# Substitutions in an antibody against an Oceanimonas DUF3820 protein

Our target was a DUF3820 family protein from Oceanimonas: MAESVLPGLDQAGLLRIIRKPMPYGKYRGQPLLRLPLAYLCWMERKGWPEGALGAELALIYELKHNGLDQALYGWVRPEQQG

The starting binder was an antibody Fv: VH: QVQLQQSGAELVKPGASVKLSCKASGYTRPIYSIYWVKQRPGQGLEWIGEISMDYGYPNFNEKFKSKATLTVDKSSSTAYMQLSSLTSEDSAVYYCTRFRRKAYWGQGTLVTVSA VL: DIQMTQSPASLSVSVGETVTITCRASENIDGLLAWYQQKQGKSPQLLVYAADDLQDGVPSRFSGSGSGTQYSLKINSLQSEDFGSYYCQHFDRTPRTFGGGTKLEIK

Predicted starting complex, target first:
Amino acid sequence: MAESVLPGLDQAGLLRIIRKPMPYGKYRGQPLLRLPLAYLCWMERKGWPEGALGAELALIYELKHNGLDQALYGWVRPEQQG
Amino acid sequence: QVQLQQSGAELVKPGASVKLSCKASGYTRPIYSIYWVKQRPGQGLEWIGEISMDYGYPNFNEKFKSKATLTVDKSSSTAYMQLSSLTSEDSAVYYCTRFRRKAYWGQGTLVTVSA
Amino acid sequence: DIQMTQSPASLSVSVGETVTITCRASENIDGLLAWYQQKQGKSPQLLVYAADDLQDGVPSRFSGSGSGTQYSLKINSLQSEDFGSYYCQHFDRTPRTFGGGTKLEIK
């Protein structure tokens, strides 16, 4: 069986969230998983956006604080190099 | 209100194992993790590792990877750390903590390894 | 692994003085550094999150600053209740290592 990195979470739902492009701001267009933790800390201090995006950003924040993001980078687009 | 309640002090012989617990209460969040921290008497803090309560996925400081085993029981919101092959170097207070913009610490569990 | 070098290891000061404790990371940690206070016989308490975000209830005489690899905790007008041990910790990646600590003693 293929390795399960995050047991207990719907894999399709997780993949959709981590791949979702940030819809605005400094990191517009980046997969949510690739948002820097420092940026997420700043957003958490201000308060998450309302609705689905806020819940999804809070999930990414939690993944990074749990050290789970490194295991997931293979499932999102690599950062582009110039 | 988030609280972390740790199990009581342990007095054990060298070579034995112990299993420490850290029960979380007051959580309403879907995802959280527990860090484990060691402090020998008169010494500083050492980060042992972390485990997600929801996923049971641990990460370790390499120094502790063969010493500590981290598990969770999601239904009771309890994290566990088992320390194996105990020596006098393992005598310490062990803390659990939930670290975010706010941090909550357990009261610590004293483990004393004595012949 | 990222090594955290904390200085000084100990400091003896008088009430009313200003104290600065420093932490150097072996690699850029992008401001992802926490400061803790630990009083004798107690659990550590978070003072500062992410370099400069002072926790609720922490007196304003405490402040954190820094970026990249260099970080500081400053205590203005030291009070008698401020003695104890102080630790930095990065949380940029695993392992999330602590600095060696600073024991702050009141003269």

Residues are numbered sequentially along each chain. Every structure and binding effect you will meet here was computed, and none was measured in a laboratory.

Let's begin with the site, which was largely helical. Both antibody chains gathered around target His65. The heavy chain also reached target Glu44, Glu62, Asn66 and Leu68, while the light chain met Arg45 and a nonpolar patch at Leu37 and Ala38. Each design made one substitution in the best sequence so far, which I'll call the parent.

## 1. Heavy-chain Ile31

The first design put arginine in place of heavy-chain Ile31, which rested against target Glu62 from CDR-H1. In the prediction, it looked like neither a better nor a worse binder than the parent, and was set aside. The Glu62 contact went, while the arginine's backbone and heavy-chain Ser33 gained hydrogen bonds to target Asn66. The new charge found no salt bridge, which may be why it added nothing.

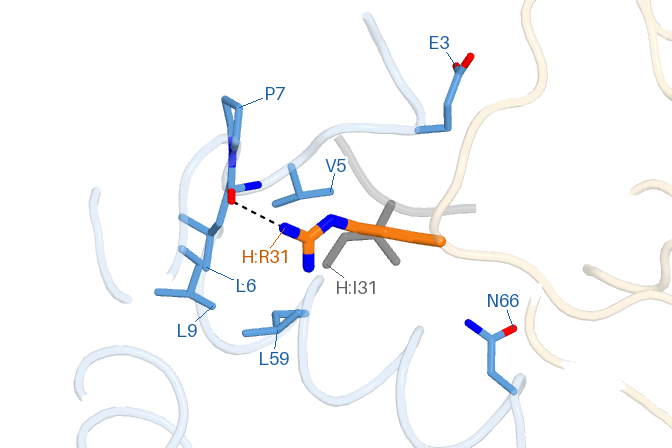
Arginine (orange) in place of heavy-chain Ile31 (gray), with target residues including Leu6 and Asn66 in blue. In every panel, a dashed line is a polar contact in that particular model; the description keeps to bonds found in a majority of the models.

## 2. Heavy-chain Tyr55

Next came histidine in place of heavy-chain Tyr55, a CDR-H2 residue lying against target Leu68. This made a predicted equivalent of the parent, which stayed. Histidine also touched Leu68, so a smaller ring apparently sufficed.

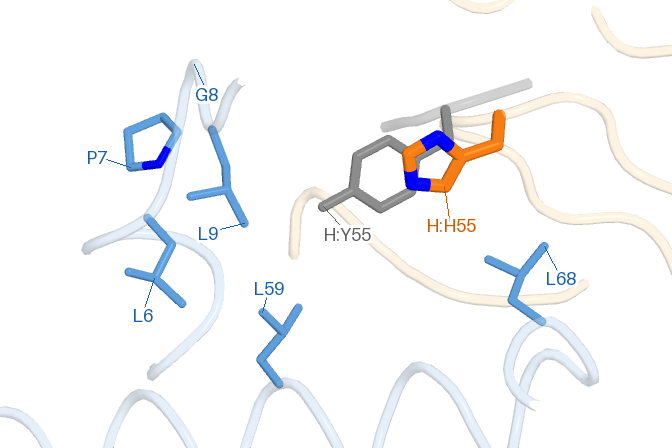
Histidine in place of heavy-chain Tyr55, with target Leu6, Pro7 and Leu68.

## 3. Heavy-chain Phe99

In CDR-H3, tyrosine went in place of heavy-chain Phe99, which leaned on target His65. Given this substitution, the antibody was expected to bind no differently, and the parent stood. The ring still met His65, and heavy-chain Ser33 gained a hydrogen bond to the target Asn66 backbone. The added hydroxyl seemed to find no useful partner.

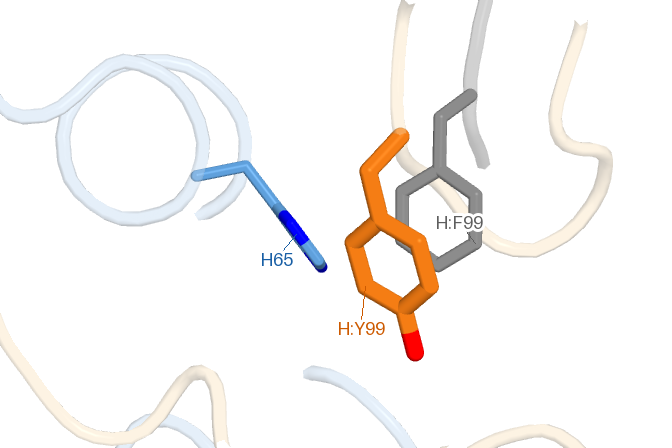
Tyrosine in place of heavy-chain Phe99, with target His65.

## 4. Light-chain Asp53

Over in CDR-L2, tryptophan went in place of light-chain Asp53, which lay against target Arg45 and formed a salt bridge with it. No change in binding was predicted, so aspartate stayed. Tryptophan kept the packing without the bridge, and heavy-chain Ser33 again bonded to the target Asn66 backbone. An aromatic face against arginine may have offset the lost charge pair.

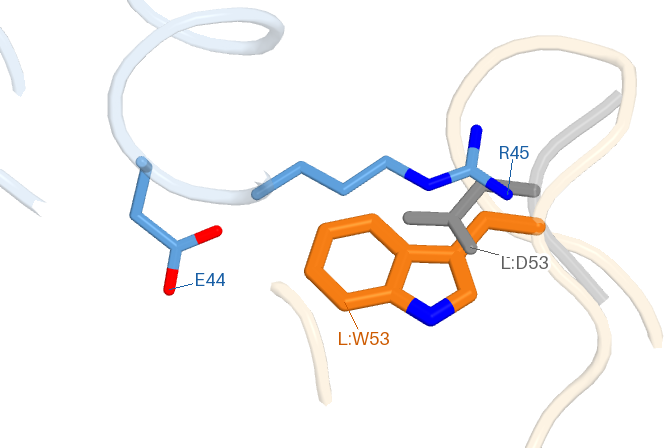
Tryptophan in place of light-chain Asp53, with target Glu44 and Arg45.

## 5. Heavy-chain Tyr35

This design had asparagine in place of heavy-chain Tyr35, a CDR-H1 residue hydrogen-bonded to the backbone of target His65. The computed verdict was beneficial, and it became the parent.

Asparagine itself made no lasting target contact. However, heavy-chain Ile31 now touched target Asn66, and heavy-chain Ser33 bonded to the Asn66 backbone. Perhaps a smaller side chain let the loop settle. The Ser33 bond alone was an unlikely explanation, since we had already seen it in neutral designs.

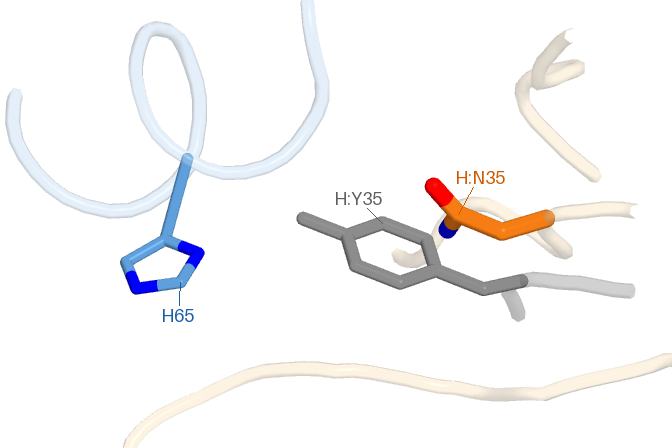
Asparagine in place of heavy-chain Tyr35, with target His65.

## 6. Light-chain Asp52

Then came glutamate in place of light-chain Asp52, the other CDR-L2 salt-bridge partner of target Arg45. Modelled binding was unchanged, and so was the parent. The longer acid lost steady contact with the target, and light-chain Tyr49 came away from target Cys41. This bridge seemed dispensable, possibly because light-chain Asp53 remained.

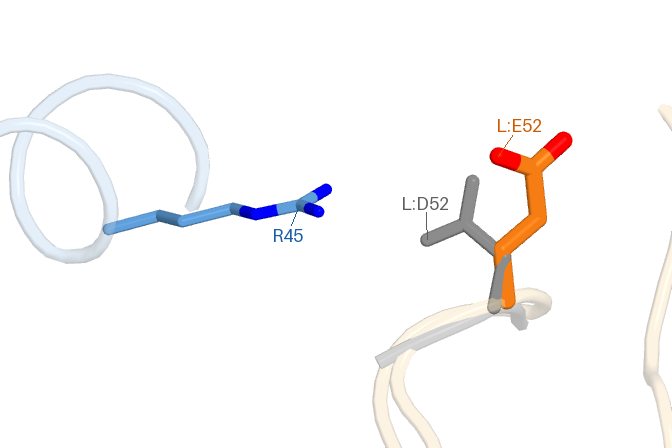
Glutamate in place of light-chain Asp52, with target Arg45.

## 7. Heavy-chain Tyr55

Here isoleucine went in place of heavy-chain Tyr55, against target Leu68. The modelled variant looked no better or worse than the parent and was not kept. Isoleucine preserved the contact, suggesting that Leu68 did not need an aromatic partner.

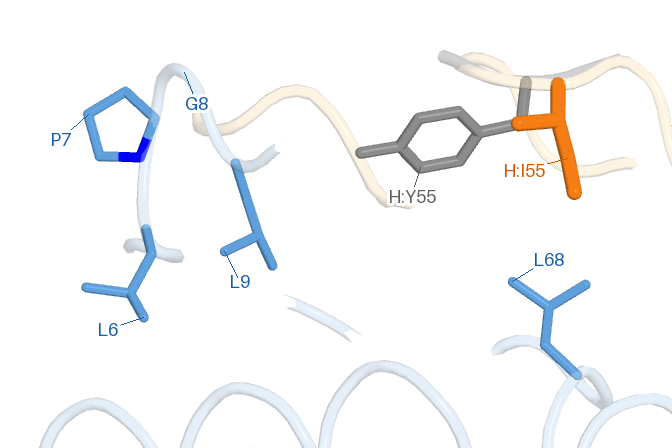
Isoleucine in place of heavy-chain Tyr55, with target Leu6, Pro7 and Leu68.

## 8. Heavy-chain Pro30

Back in CDR-H1, threonine went in place of heavy-chain Pro30, which had no consistent target contact. Relative to the parent, this made a better predicted binder, and it was carried forward. Threonine only grazed target Val5 and Glu62, too little to explain the gain. Proline restricts the backbone, so replacing it may have allowed a more suitable loop shape.

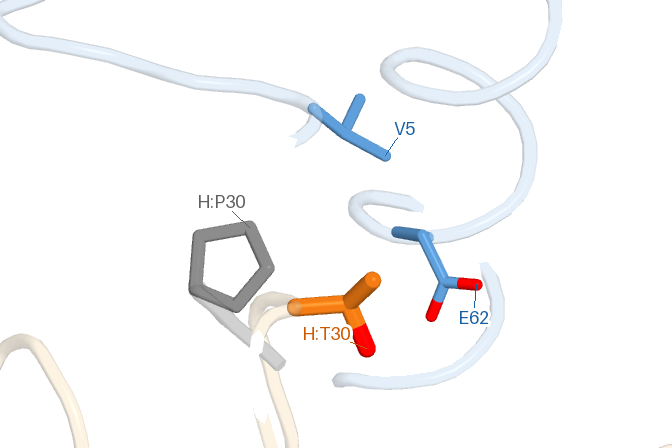
Threonine in place of heavy-chain Pro30, with target Val5 and Glu62.

## 9. Heavy-chain Arg100

The next design put serine in place of heavy-chain Arg100, a CDR-H3 residue that pressed against target Glu62 in a salt bridge. With serine, the antibody was expected to bind better, and this became the parent.

Serine sat against target His65. Heavy-chain Tyr55 gained a hydrogen bond to the target Val5 backbone, while heavy-chain Ser33 lost one to target Asn66. Burying a bulky, charged side chain can cost more than its salt bridge repays, and removing this one may have let the antibody seat differently.

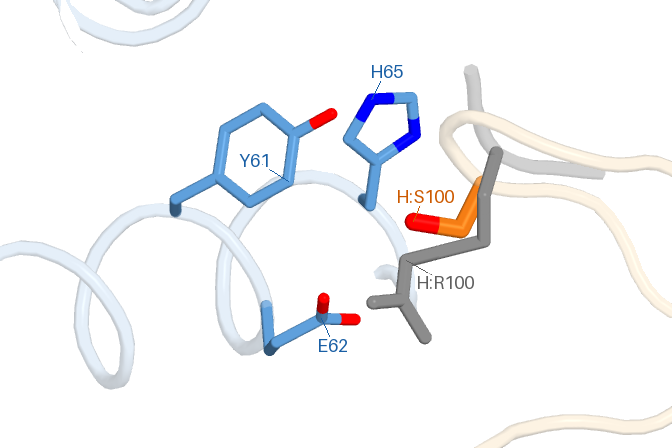
Serine in place of heavy-chain Arg100, with target Tyr61, Glu62 and His65.

## 10. Heavy-chain Tyr55

Phenylalanine then went in place of heavy-chain Tyr55. By now the tyrosine lay along target Glu3 through Pro7, hydrogen-bonding to the backbones of Glu3, Val5 and Leu6. The predicted change in binding was negligible, and tyrosine stayed. Lacking the hydroxyl, phenylalanine gave up those contacts and rested on target Leu68. Bonds to a possibly flexible chain end may have been worth little.

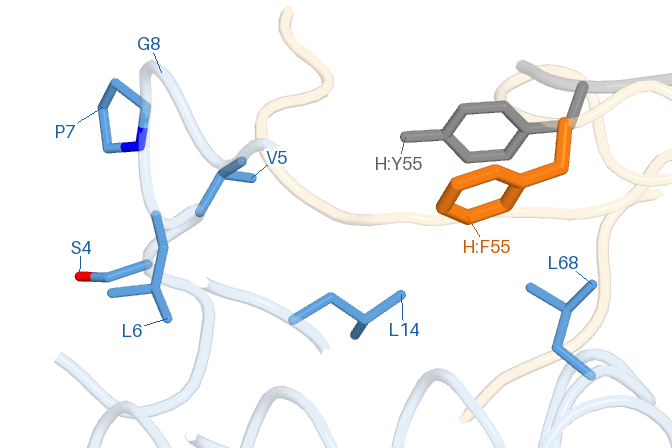
Phenylalanine in place of heavy-chain Tyr55, with target Val5, Leu6 and Leu68.

## 11. Heavy-chain Arg29

This design had serine in place of heavy-chain Arg29, a CDR-H1 residue without a stable target partner. The computed verdict was inconsequential, and the parent remained. Serine found no partner either. Heavy-chain Thr30 gained contact with target Glu62 and heavy-chain Tyr55 left target Ser4, shifts that apparently mattered little.

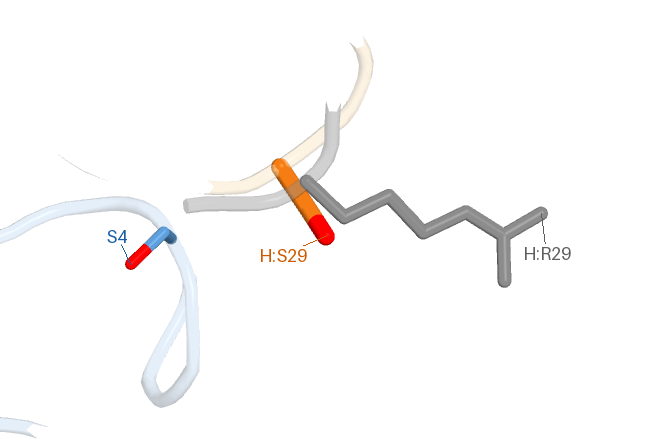
Serine in place of heavy-chain Arg29, with target Ser4.

## 12. Light-chain Asp52

Next was asparagine in place of light-chain Asp52, which was salt-bridged to target Arg45. In predicted binding the variant was unchanged, so aspartate stayed. Asparagine hydrogen-bonded to Arg45, while heavy-chain Tyr55 lost its contact with target Ser4 and its bond to target Val5. As with glutamate, the bridge appeared optional.

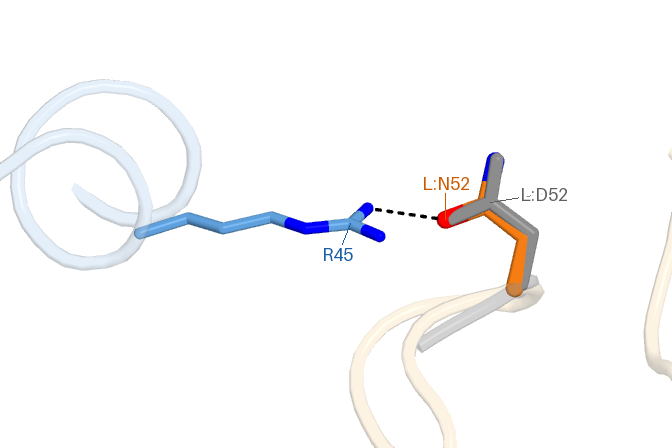
Asparagine in place of light-chain Asp52, with target Arg45.

## 13. Heavy-chain Arg101

In CDR-H3, tryptophan went in place of heavy-chain Arg101, which lay against target Glu44 and formed a salt bridge with it. The modelled variant looked like a far worse binder than the parent and was dropped. Tryptophan only brushed target Glu44 and Tyr61, although heavy-chain Ile31 gained contact with target Asn66. The neutral ring probably could not replace arginine's charge pairing.

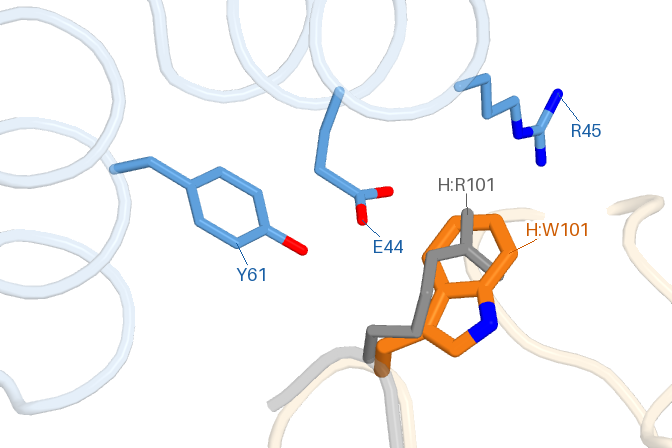
Tryptophan in place of heavy-chain Arg101, with target Glu44, Arg45 and Tyr61.

## 14. Heavy-chain Tyr55

Valine came next, in place of heavy-chain Tyr55 with its packing and hydrogen bonds along target Glu3 through Pro7. This made an equivalent binder in the prediction, and the parent stood. Valine scarcely reached target Val5 and Leu68, further suggesting that tyrosine's contacts contributed little overall.

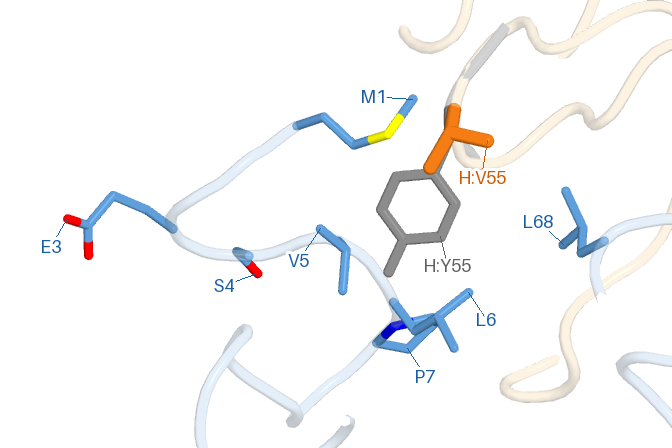
Valine in place of heavy-chain Tyr55, with target Glu3 through Pro7 and Leu68.

## 15. Heavy-chain Tyr57

Further along CDR-H2, isoleucine went in place of heavy-chain Tyr57, which touched target Leu68 and Ala71. The antibody was expected to bind no differently, and tyrosine was retained. Isoleucine kept only Leu68, and heavy-chain Tyr55 lost its target Ser4 contact and Val5 bond. Nonpolar cover for Leu68 may have been enough.

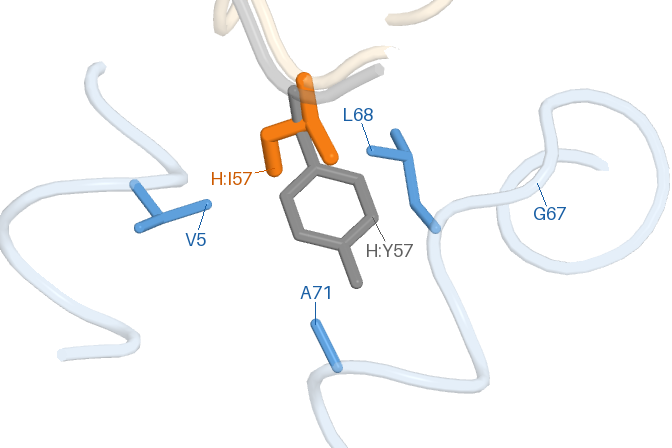
Isoleucine in place of heavy-chain Tyr57, with target Leu68 and Ala71.

## 16. Heavy-chain Arg101

This design put histidine in place of heavy-chain Arg101, the salt-bridge partner of target Glu44. The predicted change was a large decrease in binding, so arginine stayed.

Histidine made only glancing contact with target Glu44 and Tyr61. Light-chain Asp53 also lost its bridge to target Arg45, while heavy-chain Ile31 gained contact with target Asn66. Histidine is shorter than arginine and mostly uncharged, so this result and tryptophan's both pointed to a need for a positive charge that reached Glu44.

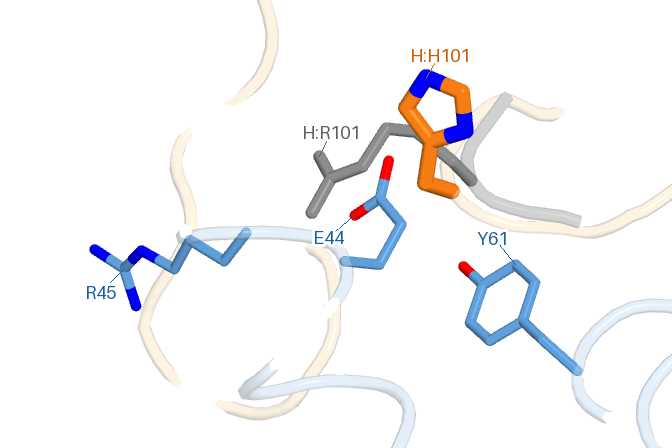
Histidine in place of heavy-chain Arg101, with target Glu44, Arg45 and Tyr61.

## 17. Heavy-chain Asp54

Isoleucine went in place of heavy-chain Asp54, a CDR-H2 residue resting on target Pro7. The computed verdict was neutral, and the parent was kept. Isoleucine held no steady contact, and heavy-chain Tyr55 let go of target Ser4 and Val5. Once again, this edge of the site seemed to matter little.

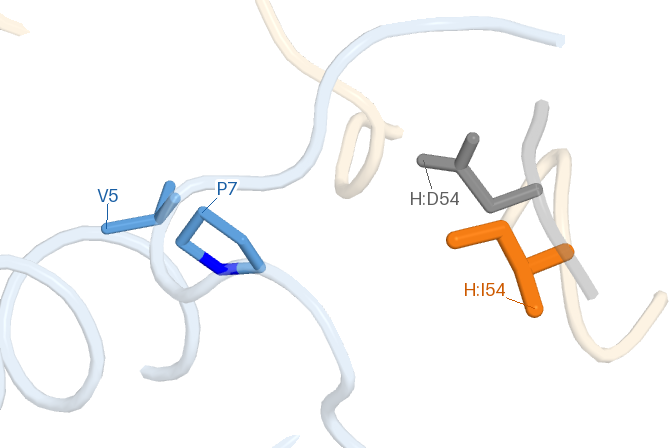
Isoleucine in place of heavy-chain Asp54, with target Val5 and Pro7.

## What the predictions favored

The best design carried three heavy-chain substitutions: threonine in place of Pro30, asparagine in place of Tyr35 and serine in place of Arg100. It was predicted to bind far better than the start, with a confidently modelled interface.

Its sequence was: VH: QVQLQQSGAELVKPGASVKLSCKASGYTRTIYSINWVKQRPGQGLEWIGEISMDYGYPNFNEKFKSKATLTVDKSSSTAYMQLSSLTSEDSAVYYCTRFSRKAYWGQGTLVTVSA VL: DIQMTQSPASLSVSVGETVTITCRASENIDGLLAWYQQKQGKSPQLLVYAADDLQDGVPSRFSGSGSGTQYSLKINSLQSEDFGSYYCQHFDRTPRTFGGGTKLEIK

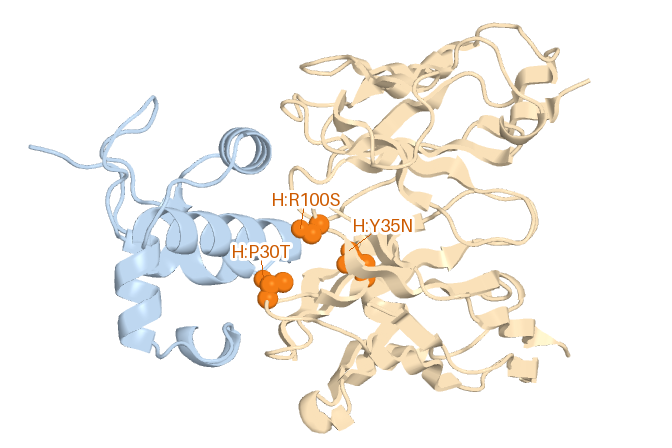
The final complex, with the target pale blue, the binder pale orange and the substituted side chains as orange spheres.

So what did this target want? Most clearly, the predictions favored a long, positive side chain at heavy-chain position 101, facing target Glu44. They also favored threonine over proline at heavy-chain position 30, and smaller polar residues at 35 and 100, even at the cost of a hydrogen bond or salt bridge.

In the modelled interface, the aromatic rings of heavy-chain Phe99 and light-chain Tyr49 and Phe91 surrounded target His65. Heavy-chain Ile31 and Ser33 held target Asn66 through backbone hydrogen bonds, and light-chain Leu32 covered target Leu37 and Ala38. Most of these were never varied, so their importance remained an inference.

Heavy-chain positions 54, 55 and 57 tolerated every substitution tried. Either light-chain Asp52 or Asp53 could give up its bridge to target Arg45, though they were never replaced together. What the predictions warned against was trading heavy-chain Arg101 for a neutral ring, and judging a residue by how many contacts it made.